Student: The target is a DUF222 domain-containing protein from Microbacteriaceae, possibly just one domain of it, and the binder is a 76-residue minibinder.

Target sequence: MTTPYEQEMLDKMDLLLGAVQLAYAEEIKTARADLRSDPVIAAILDTCEDWTASATVINEAVRVSESGKRTVQRRIADLIGKRALMSRGAGASMSYKSTGLL

Starting design: MLREIARELGELIDELIERFRRRQRRHSPPETLKYFAEMLRYFLDFRENGNEDAFRKFVKAVLEFREFLRDSSREA

Here is the predicted structure of the unmutated complex.
Amino acid sequence: MTTPYEQEMLDKMDLLLGAVQLAYAEEIKTARADLRSDPVIAAILDTCEDWTASATVINEAVRVSESGKRTVQRRIADLIGKRALMSRGAGASMSYKSTGLL
Amino acid sequence: MLREIARELGELIDELIERFRRRQRRHSPPETLKYFAEMLRYFLDFRENGNEDAFRKFVKAVLEFREFLRDSSREA
């Protein structure tokens, strides 16, 4: 449930995101392409278009990229540090989602 | 209380929007995107989870981003 005040803030942030994406379109495109040249990262981001359980993300990325679990976990941490991925929950309920920026 | 914070924050965000709509790219793109990504992360955390701590960090990130964009000594 969203109040009028919350809806106004959501609208403004959408406008800001669009303005930044337009102003920096080539830089964002290049950064996105550079990130996704790593097949582990590409697999993680593709799996995380919506909130996805940590186990599912790791299993899919391992399967698709043919990389080890530890490598996948390291890449997830890198993506969170770069703000390309966000997390919520803890332990068994941990899940990830792409921020949409990259 | 929330209405006052929202109004002031809305005005700050309006200022940021206007700066990017003018397409004035005076600051380094990687550094600018870093500030934006930080702000976006906390906004999304607040939006998705209603986390009050995330909202405080979002407000701080908006202020830091505005300060970065106003600081002509950091222009590329």
């Amino acid at each position: 449930m969203t109040t009028p005040y919350e809806q106004e803030m959501l609208d403004k942030m959408d406008l800001l995101l669009g303005a930044v994406q337009l102003a920096y379109a080539e830089e964002i495109k290049t950064a996105r392409a550079d990130l996704r040249s790593d097949p582990v990262i590409a697999a993680i981001l593709d799996t995380c278009e919506d909130w996805t359980a940590s186990a599912t993300v790791i299993n899919e990325a391992v399967r698709v990229s043919e990389s080890g679990k530890r490598t996948v976990q390291r890449r997830i941490a890198d993506l969170i540090g770069k703000r390309a991925l966000m997390s919520r929950g803890a332990g068994a309920s941990m899940s990830y989602k792409s921020t949409g920026l990259l | 209380m929330l209405r006052e914070i929202a109004r002031e924050l809305g005005e700050l965000i309006d200022e940021l929007i206007e700066r990017f709509r003018r397409r004035q790219r005076r600051h380094s793109p990687p550094e600018t995107l870093k500030y934006f990504a930080e702000m976006l992360r906390y906004f999304l955390d607040f939006r998705e989870n209603g986390n009050e701590d995330a909202f405080r960090k979002f407000v701080k990130a908006v202020l830091e981003f505005r300060e970065f964009l106003r600081d002509s000594s950091r222009e590329a």

How does the binder sit?

Tutor: All the structures and outcomes here are computed, and none is measured. The binder's first two helices lie along a target helix. From the first, Leu9, Ile13, Ile17 and Phe20 follow a strip running from target Met9 through Leu16 to Tyr24. From the second, Phe36 and Phe43 cover the same helix, while other side chains reach target Arg83, Met86 and Lys97. The third helix contributes Phe58, against target Met13.

Student: What happens with binder Arg41 to Phe?

Tutor: Predicted binding is much stronger. Arg41, on the second helix, lies against target Arg83, another positive residue. Phe keeps that contact and adds target Ile80 and Met86, probably gaining by replacing an awkward charge with a broad nonpolar surface. Binder Tyr42 also forms a hydrogen bond to target Arg83. This variant becomes the running best.

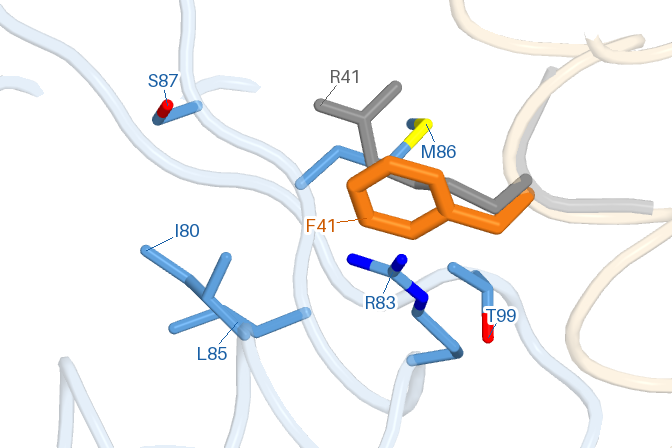
Arg41 to Phe near target Ile80, Arg83 and Met86, with the old side chain gray, the new one orange and target residues blue. Dashes in these pictures mark polar contacts in a single prediction; only those that persist from model to model count as bonds in the text.

Student: And Gly10 to Ile with Met39 to Val?

Tutor: The pair is predicted to improve binding, and both are carried forward. Gly10, in the first helix, only grazes the target, whereas Ile rests on target Glu8, Met9 and Lys12. In the second helix, Val39 keeps target Met13 but gives up Leu16, which binder Ile13 now reaches. Filling the space beside glycine may be the benefit, though neither substitution is tested alone.

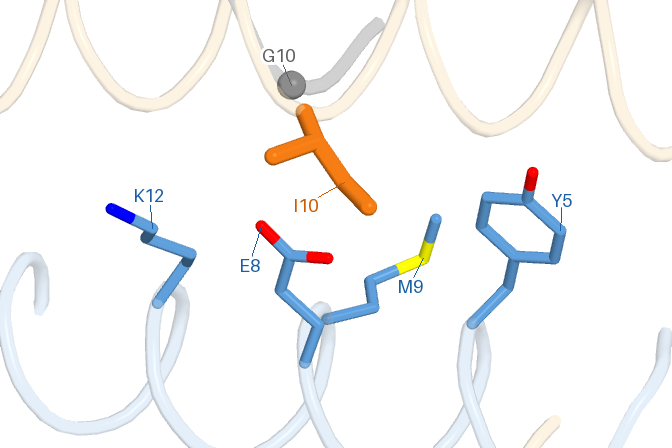
Gly10 to Ile beside target Glu8, Met9 and Lys12.

Student: What about Arg25 to Ala and Phe58 to Ile?

Tutor: Together they are expected to hurt badly. Arg25, in the binder's loop, loses its salt bridge to target Glu27 and most of its contact with Tyr24. Ile58 no longer reaches target Met9 and Met13 as Phe does. Either loss could be responsible.

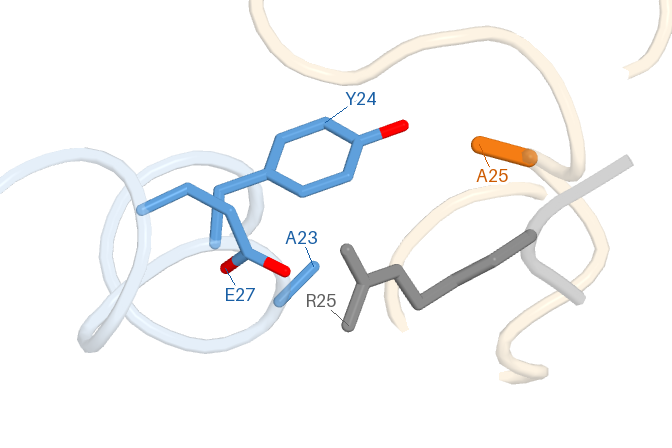
Arg25 to Ala near target Tyr24 and Glu27.

Student: Suppose we combine Asp14 to Glu, Phe36 to Tyr and Val62 to Leu.

Tutor: Predicted binding is stronger, making this the running best. Glu14 preserves the salt bridge to target Lys12, although it nears the like charge of Glu8. Tyr36 lets go of target Leu16, stays on Leu17, Val20 and Leu101, and adds a hydrogen bond to Gln21. Leu62, on the third helix, reaches target Met13, which the shorter Val does not. The credit belongs to the set.

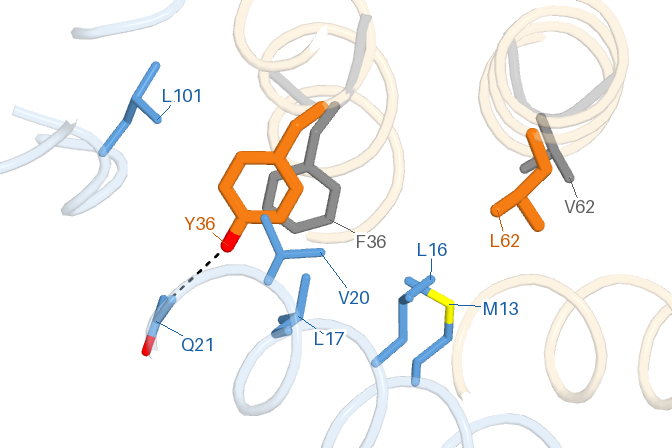
Phe36 to Tyr and Val62 to Leu, with target Met13, Leu17, Val20, Gln21 and Leu101.

Student: How does Gly50 to Pro fare?

Tutor: It is predicted to impair binding. Neither residue has a lasting target contact from this loop position. Nearby, binder Glu48 switches its salt bridge from target Lys97 to Arg88, and binder Asn49 loses a hydrogen bond to Arg88. Proline's restricted backbone may disturb these neighbors, but the contacts do not settle the cause.

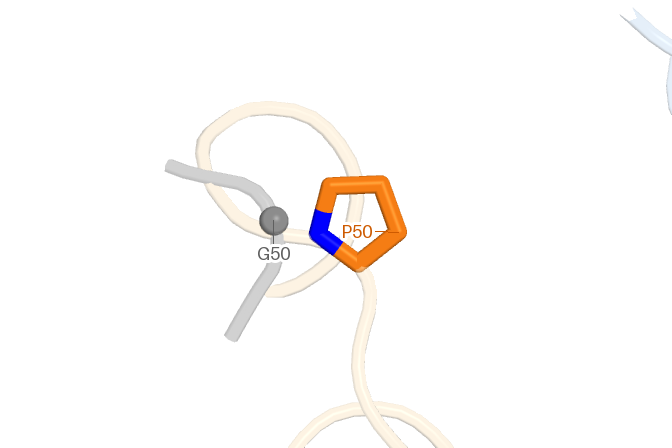
Gly50 to Pro, with no target residue close enough to be drawn.

Student: And Phe43 to Lys?

Tutor: Predicted binding is far weaker. Phe43, on the second helix, covers target Leu10, Met13 and Leu17. Lys keeps the latter two and forms a salt bridge with target Asp14, yet that apparently cannot make up for removing a ring from a hydrophobic patch. A new salt bridge is not automatically a gain.

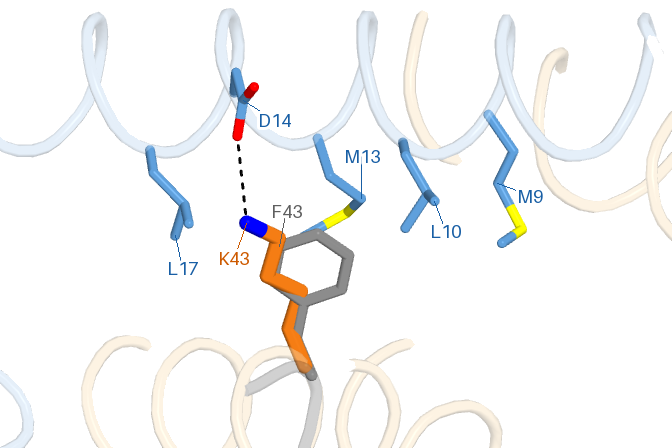
Phe43 to Lys among target Leu10, Met13, Asp14 and Leu17.

Student: What of Arg3 to Lys, Ile10 to Gln and Leu62 to Pro?

Tutor: That combination is expected to hurt greatly. Lys3 gains a backbone hydrogen bond to target Tyr5, but Gln10 leaves target Glu8 and Met9 for Lys12, and Pro62 loses target Met13. Proline could also disrupt the third helix, since it lacks the backbone hydrogen that helices use for bonding. The individual effects cannot be separated.

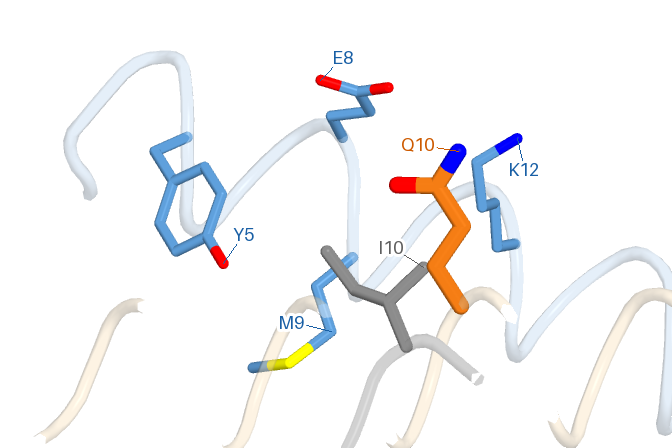
Ile10 to Gln beside target Glu8, Met9 and Lys12.

Student: What about Leu33 to Asn with Tyr42 to Trp?

Tutor: Predicted binding is much weaker, and the binder has no reliable placement from which to read new contacts. In the running best, these second-helix residues do different jobs: Leu33 nestles against target Tyr24 and Ile28, and Tyr42 hydrogen-bonds to target Arg83. Asn is polar and Trp lacks the hydroxyl, so either could be at fault.

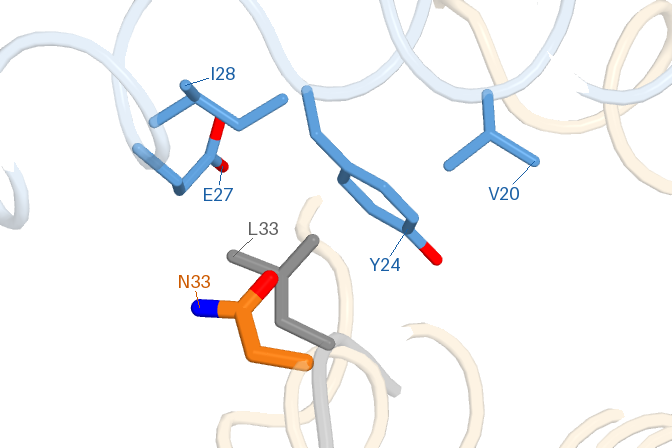
Leu33 to Asn near target Tyr24 and Ile28.

Student: How about Phe20 to Leu?

Tutor: This is predicted to impair binding. Phe20, late in the first helix, spans target Leu16, Ala19, Val20 and Tyr24, while Leu retains only Ala19. Binder Tyr36 also loses its hydrogen bond to target Gln21. Being hydrophobic seems insufficient here without the breadth of the ring.

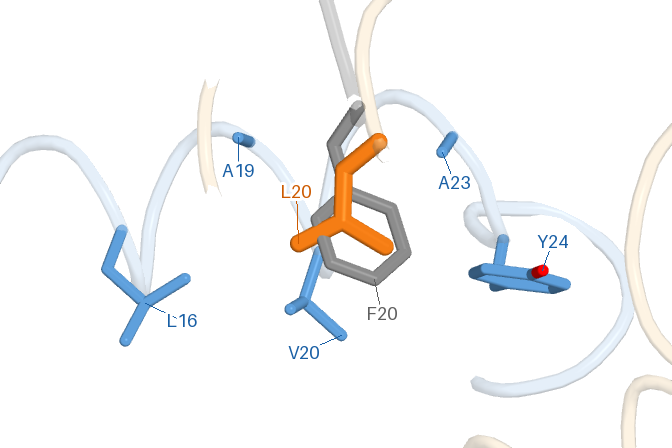
Phe20 to Leu over target Leu16, Ala19, Val20 and Tyr24.

Student: And Pro29 to Leu?

Tutor: It is expected to hurt. Leu keeps proline's contacts with target Tyr24 and Glu27 and adds Ile28, but the binder shifts, and its Arg25 and Leu33 come off target Tyr24. Proline, which suits the start of a helix, may help position the second helix. A local gain can unsettle the surrounding fit.

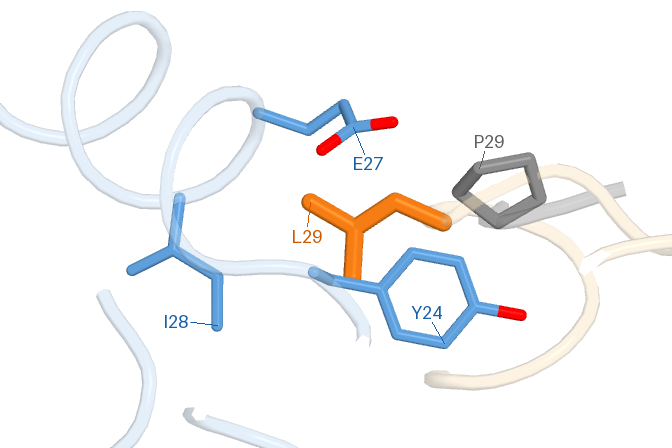
Pro29 to Leu near target Tyr24, Glu27 and Ile28, with the old binder laid onto the new pose.

Student: What does Leu40 to Ala do?

Tutor: Predicted binding is weaker. Ala still touches target Leu17 and Leu101 from the second helix, but presumably fills the space between them less well. Its neighbors adjust too, with binder Tyr36 leaving target Leu101 and binder Leu44 leaving target Met86.

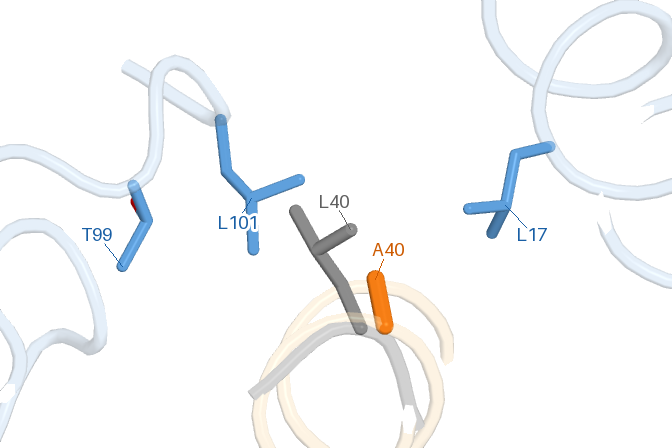
Leu40 to Ala beside target Leu17 and Leu101.

Student: And Phe20 to Val?

Tutor: The substitution is predicted to impair binding. Val holds target Ala19 and Val20 but, like Leu at this position, misses Leu16 and Tyr24. Binder Arg23 takes over the salt bridge to target Glu27 from Arg25. Both smaller side chains suggest that the reach of Phe matters.

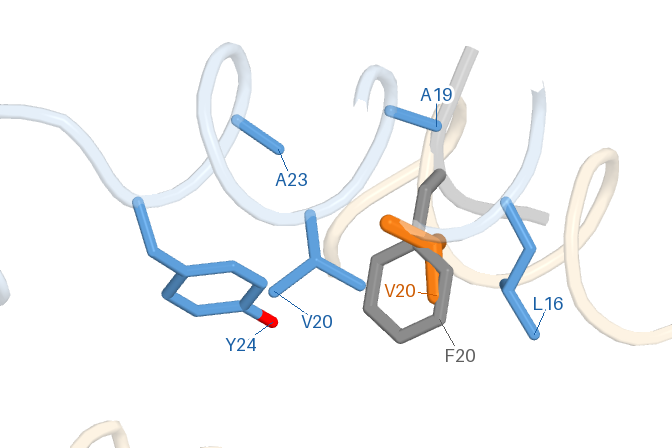
Phe20 to Val over target Leu16, Ala19, Val20 and Tyr24.

Student: What about Phe41 to Leu?

Tutor: That is expected to hurt. Leu meets the same target residues, Arg83 and Met86, but binder Tyr42 loses its hydrogen bond to Arg83. A flat aromatic ring may fit against arginine and methionine better than a branched chain does, so removing the original charge is probably only part of the benefit of Phe.

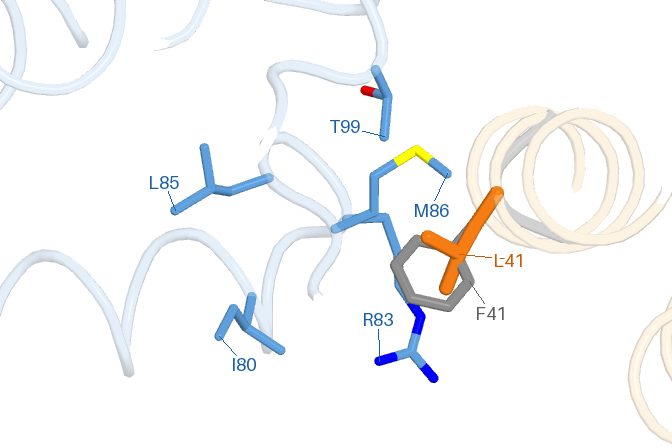
Phe41 to Leu near target Arg83 and Met86.

Student: Suppose Leu2 goes to Arg and Leu44 to Asp.

Tutor: Predicted binding is far weaker. Position 2, at the binder's tip, makes no steady target contact before or after. Leu44 lies on Met86 and Thr99 in the target's strand region, and Asp keeps only Met86. A short, charged side chain on that largely nonpolar surface is the likelier culprit, although it is not isolated.

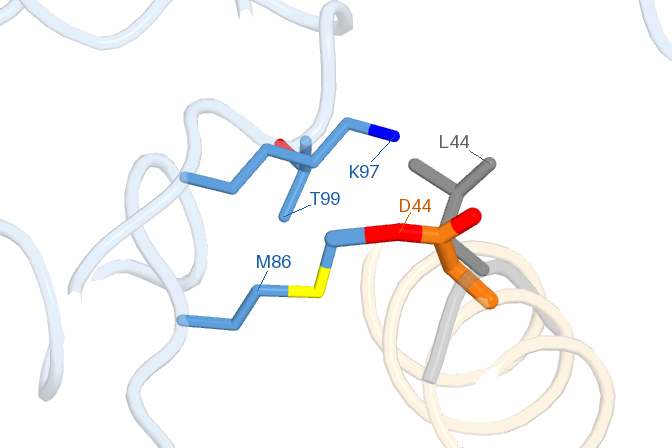
Leu44 to Asp near target Met86, Lys97 and Thr99.

Student: And Phe41 to Arg with Phe58 to Trp?

Tutor: They are predicted to impair binding severely. Arg41 still touches target Met86 and Arg83, but puts positive charge beside the latter, and binder Tyr42 loses its hydrogen bond there. Trp58 keeps target Met13 and loses Met9. The earlier comparison of Arg and Phe points to position 41, leaving the share of Trp58 uncertain.

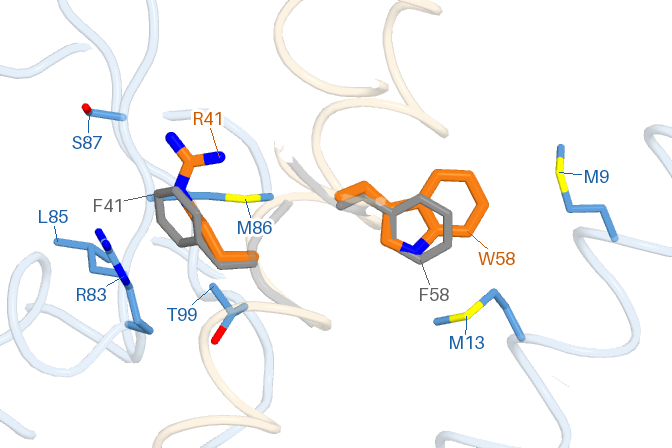
Phe41 to Arg and Phe58 to Trp, with target Met9, Met13, Arg83 and Met86.

Student: What about Leu2 to Arg with Phe43 to Lys?

Tutor: Predicted binding is much weaker. Arg2 forms a salt bridge with target Glu6, and Lys43 pairs with target Asp14 while losing Leu17. Since Lys43 alone also carries a large predicted penalty, it could account for the result, and the added charge pair does not rescue it.

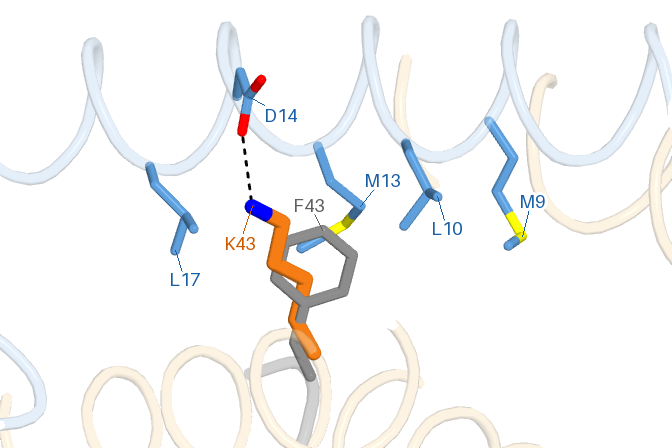
Phe43 to Lys near target Met13, Asp14 and Leu17.

Student: How does Tyr36 to Thr turn out?

Tutor: It is expected to hurt a great deal. Thr keeps only target Val20, losing Leu17, Leu101 and the hydrogen bond to Gln21. Binder Arg25 also comes away from target Tyr24 and Glu27. Thr has a hydroxyl too, but seems too short to reach Gln21 or cover the hydrophobic surface.

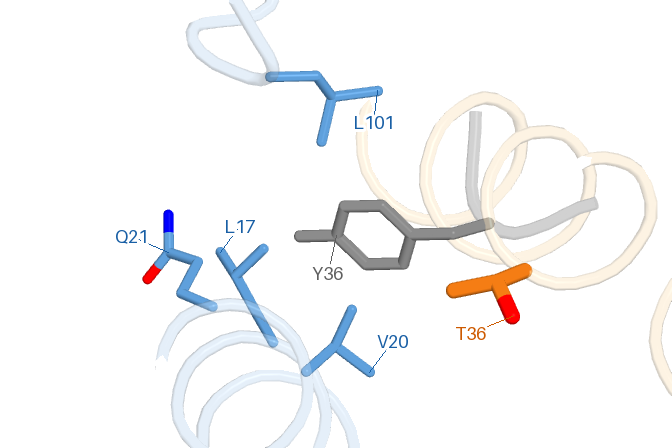
Tyr36 to Thr among target Leu17, Val20, Gln21 and Leu101.

Student: And Leu16 to Ser with Phe58 to Ala?

Tutor: Predicted binding is far weaker, with no dependable model of how the binder sits. In the running best, binder Leu16 meets the target's own Leu16, and Phe58 covers target Met9 and Met13. Both substitutions remove nonpolar bulk, which might loosen the interface or the binder's fold.

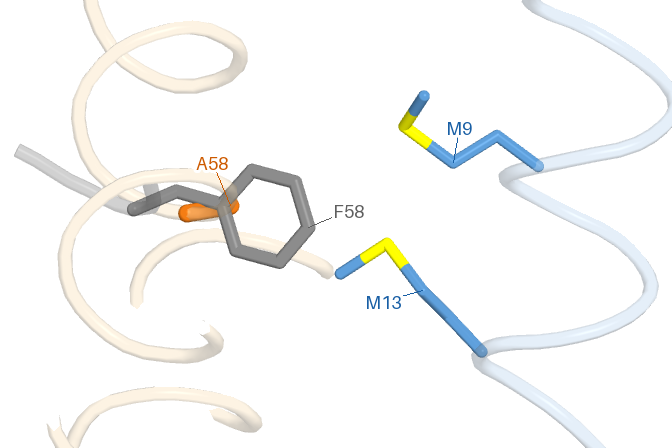
Phe58 to Ala near target Met9 and Met13.

Student: What of Arg25 to Trp, Pro29 to Gly and Val39 to Gln?

Tutor: The set is predicted to impair binding sharply. Trp25 cannot form the salt bridge to target Glu27 and only brushes Tyr24. Gly29 loses both of those target residues, and Gln39 gives up a faint contact with target Met13. The losses cluster around the binder's loop, but no single substitution can be blamed.

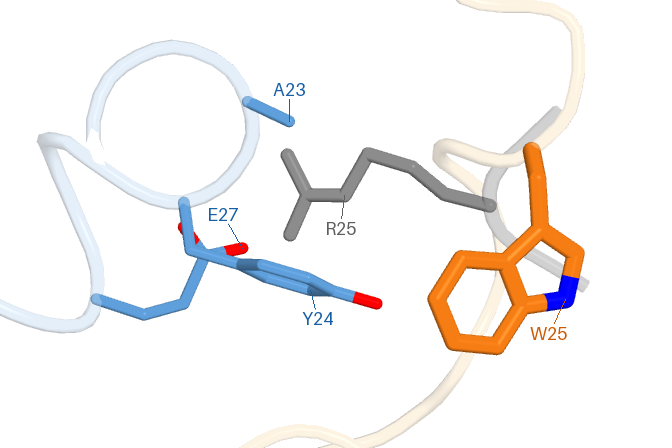
Arg25 to Trp near target Tyr24 and Glu27.

Student: Which design is best overall?

Tutor: The one carrying Gly10 to Ile, Asp14 to Glu, Phe36 to Tyr, Met39 to Val, Arg41 to Phe and Val62 to Leu. Its predicted binding is far stronger than the starting design's, and its interface is modelled with confidence.

Final design: MLREIARELIELIEELIERFRRRQRRHSPPETLKYYAEVLFYFLDFRENGNEDAFRKFVKALLEFREFLRDSSREA

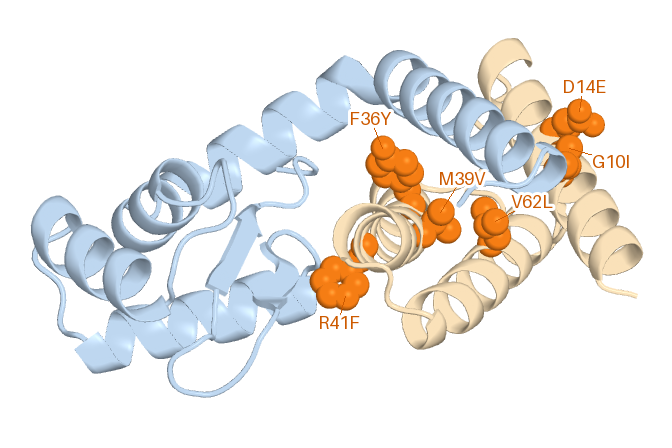
The whole final complex, with the target pale blue, the binder pale orange and side chains that differ from the start as orange spheres.

Student: So what does this target want from a binder?

Tutor: The predictions favor large, mostly aromatic side chains along the target's hydrophobic helix face: Phe20 spanning target Leu16 to Tyr24, Tyr36 over target Leu17 and Val20 with a bond to Gln21, and Phe43 on target Leu10, Met13 and Leu17. They also favor Phe41 against target Arg83 and Met86, Leu40 beside target Leu101, and the binder's Pro29 and Gly50 left as they are.

Evidence from combined substitutions is less certain, but supports nonpolar residues at binder positions 10, 16, 33, 44, 58 and 62, and Arg25 facing target Glu27. The things to avoid are shrinking the central side chains, placing positive charge at binder position 41, and trading hydrophobic coverage for a salt bridge.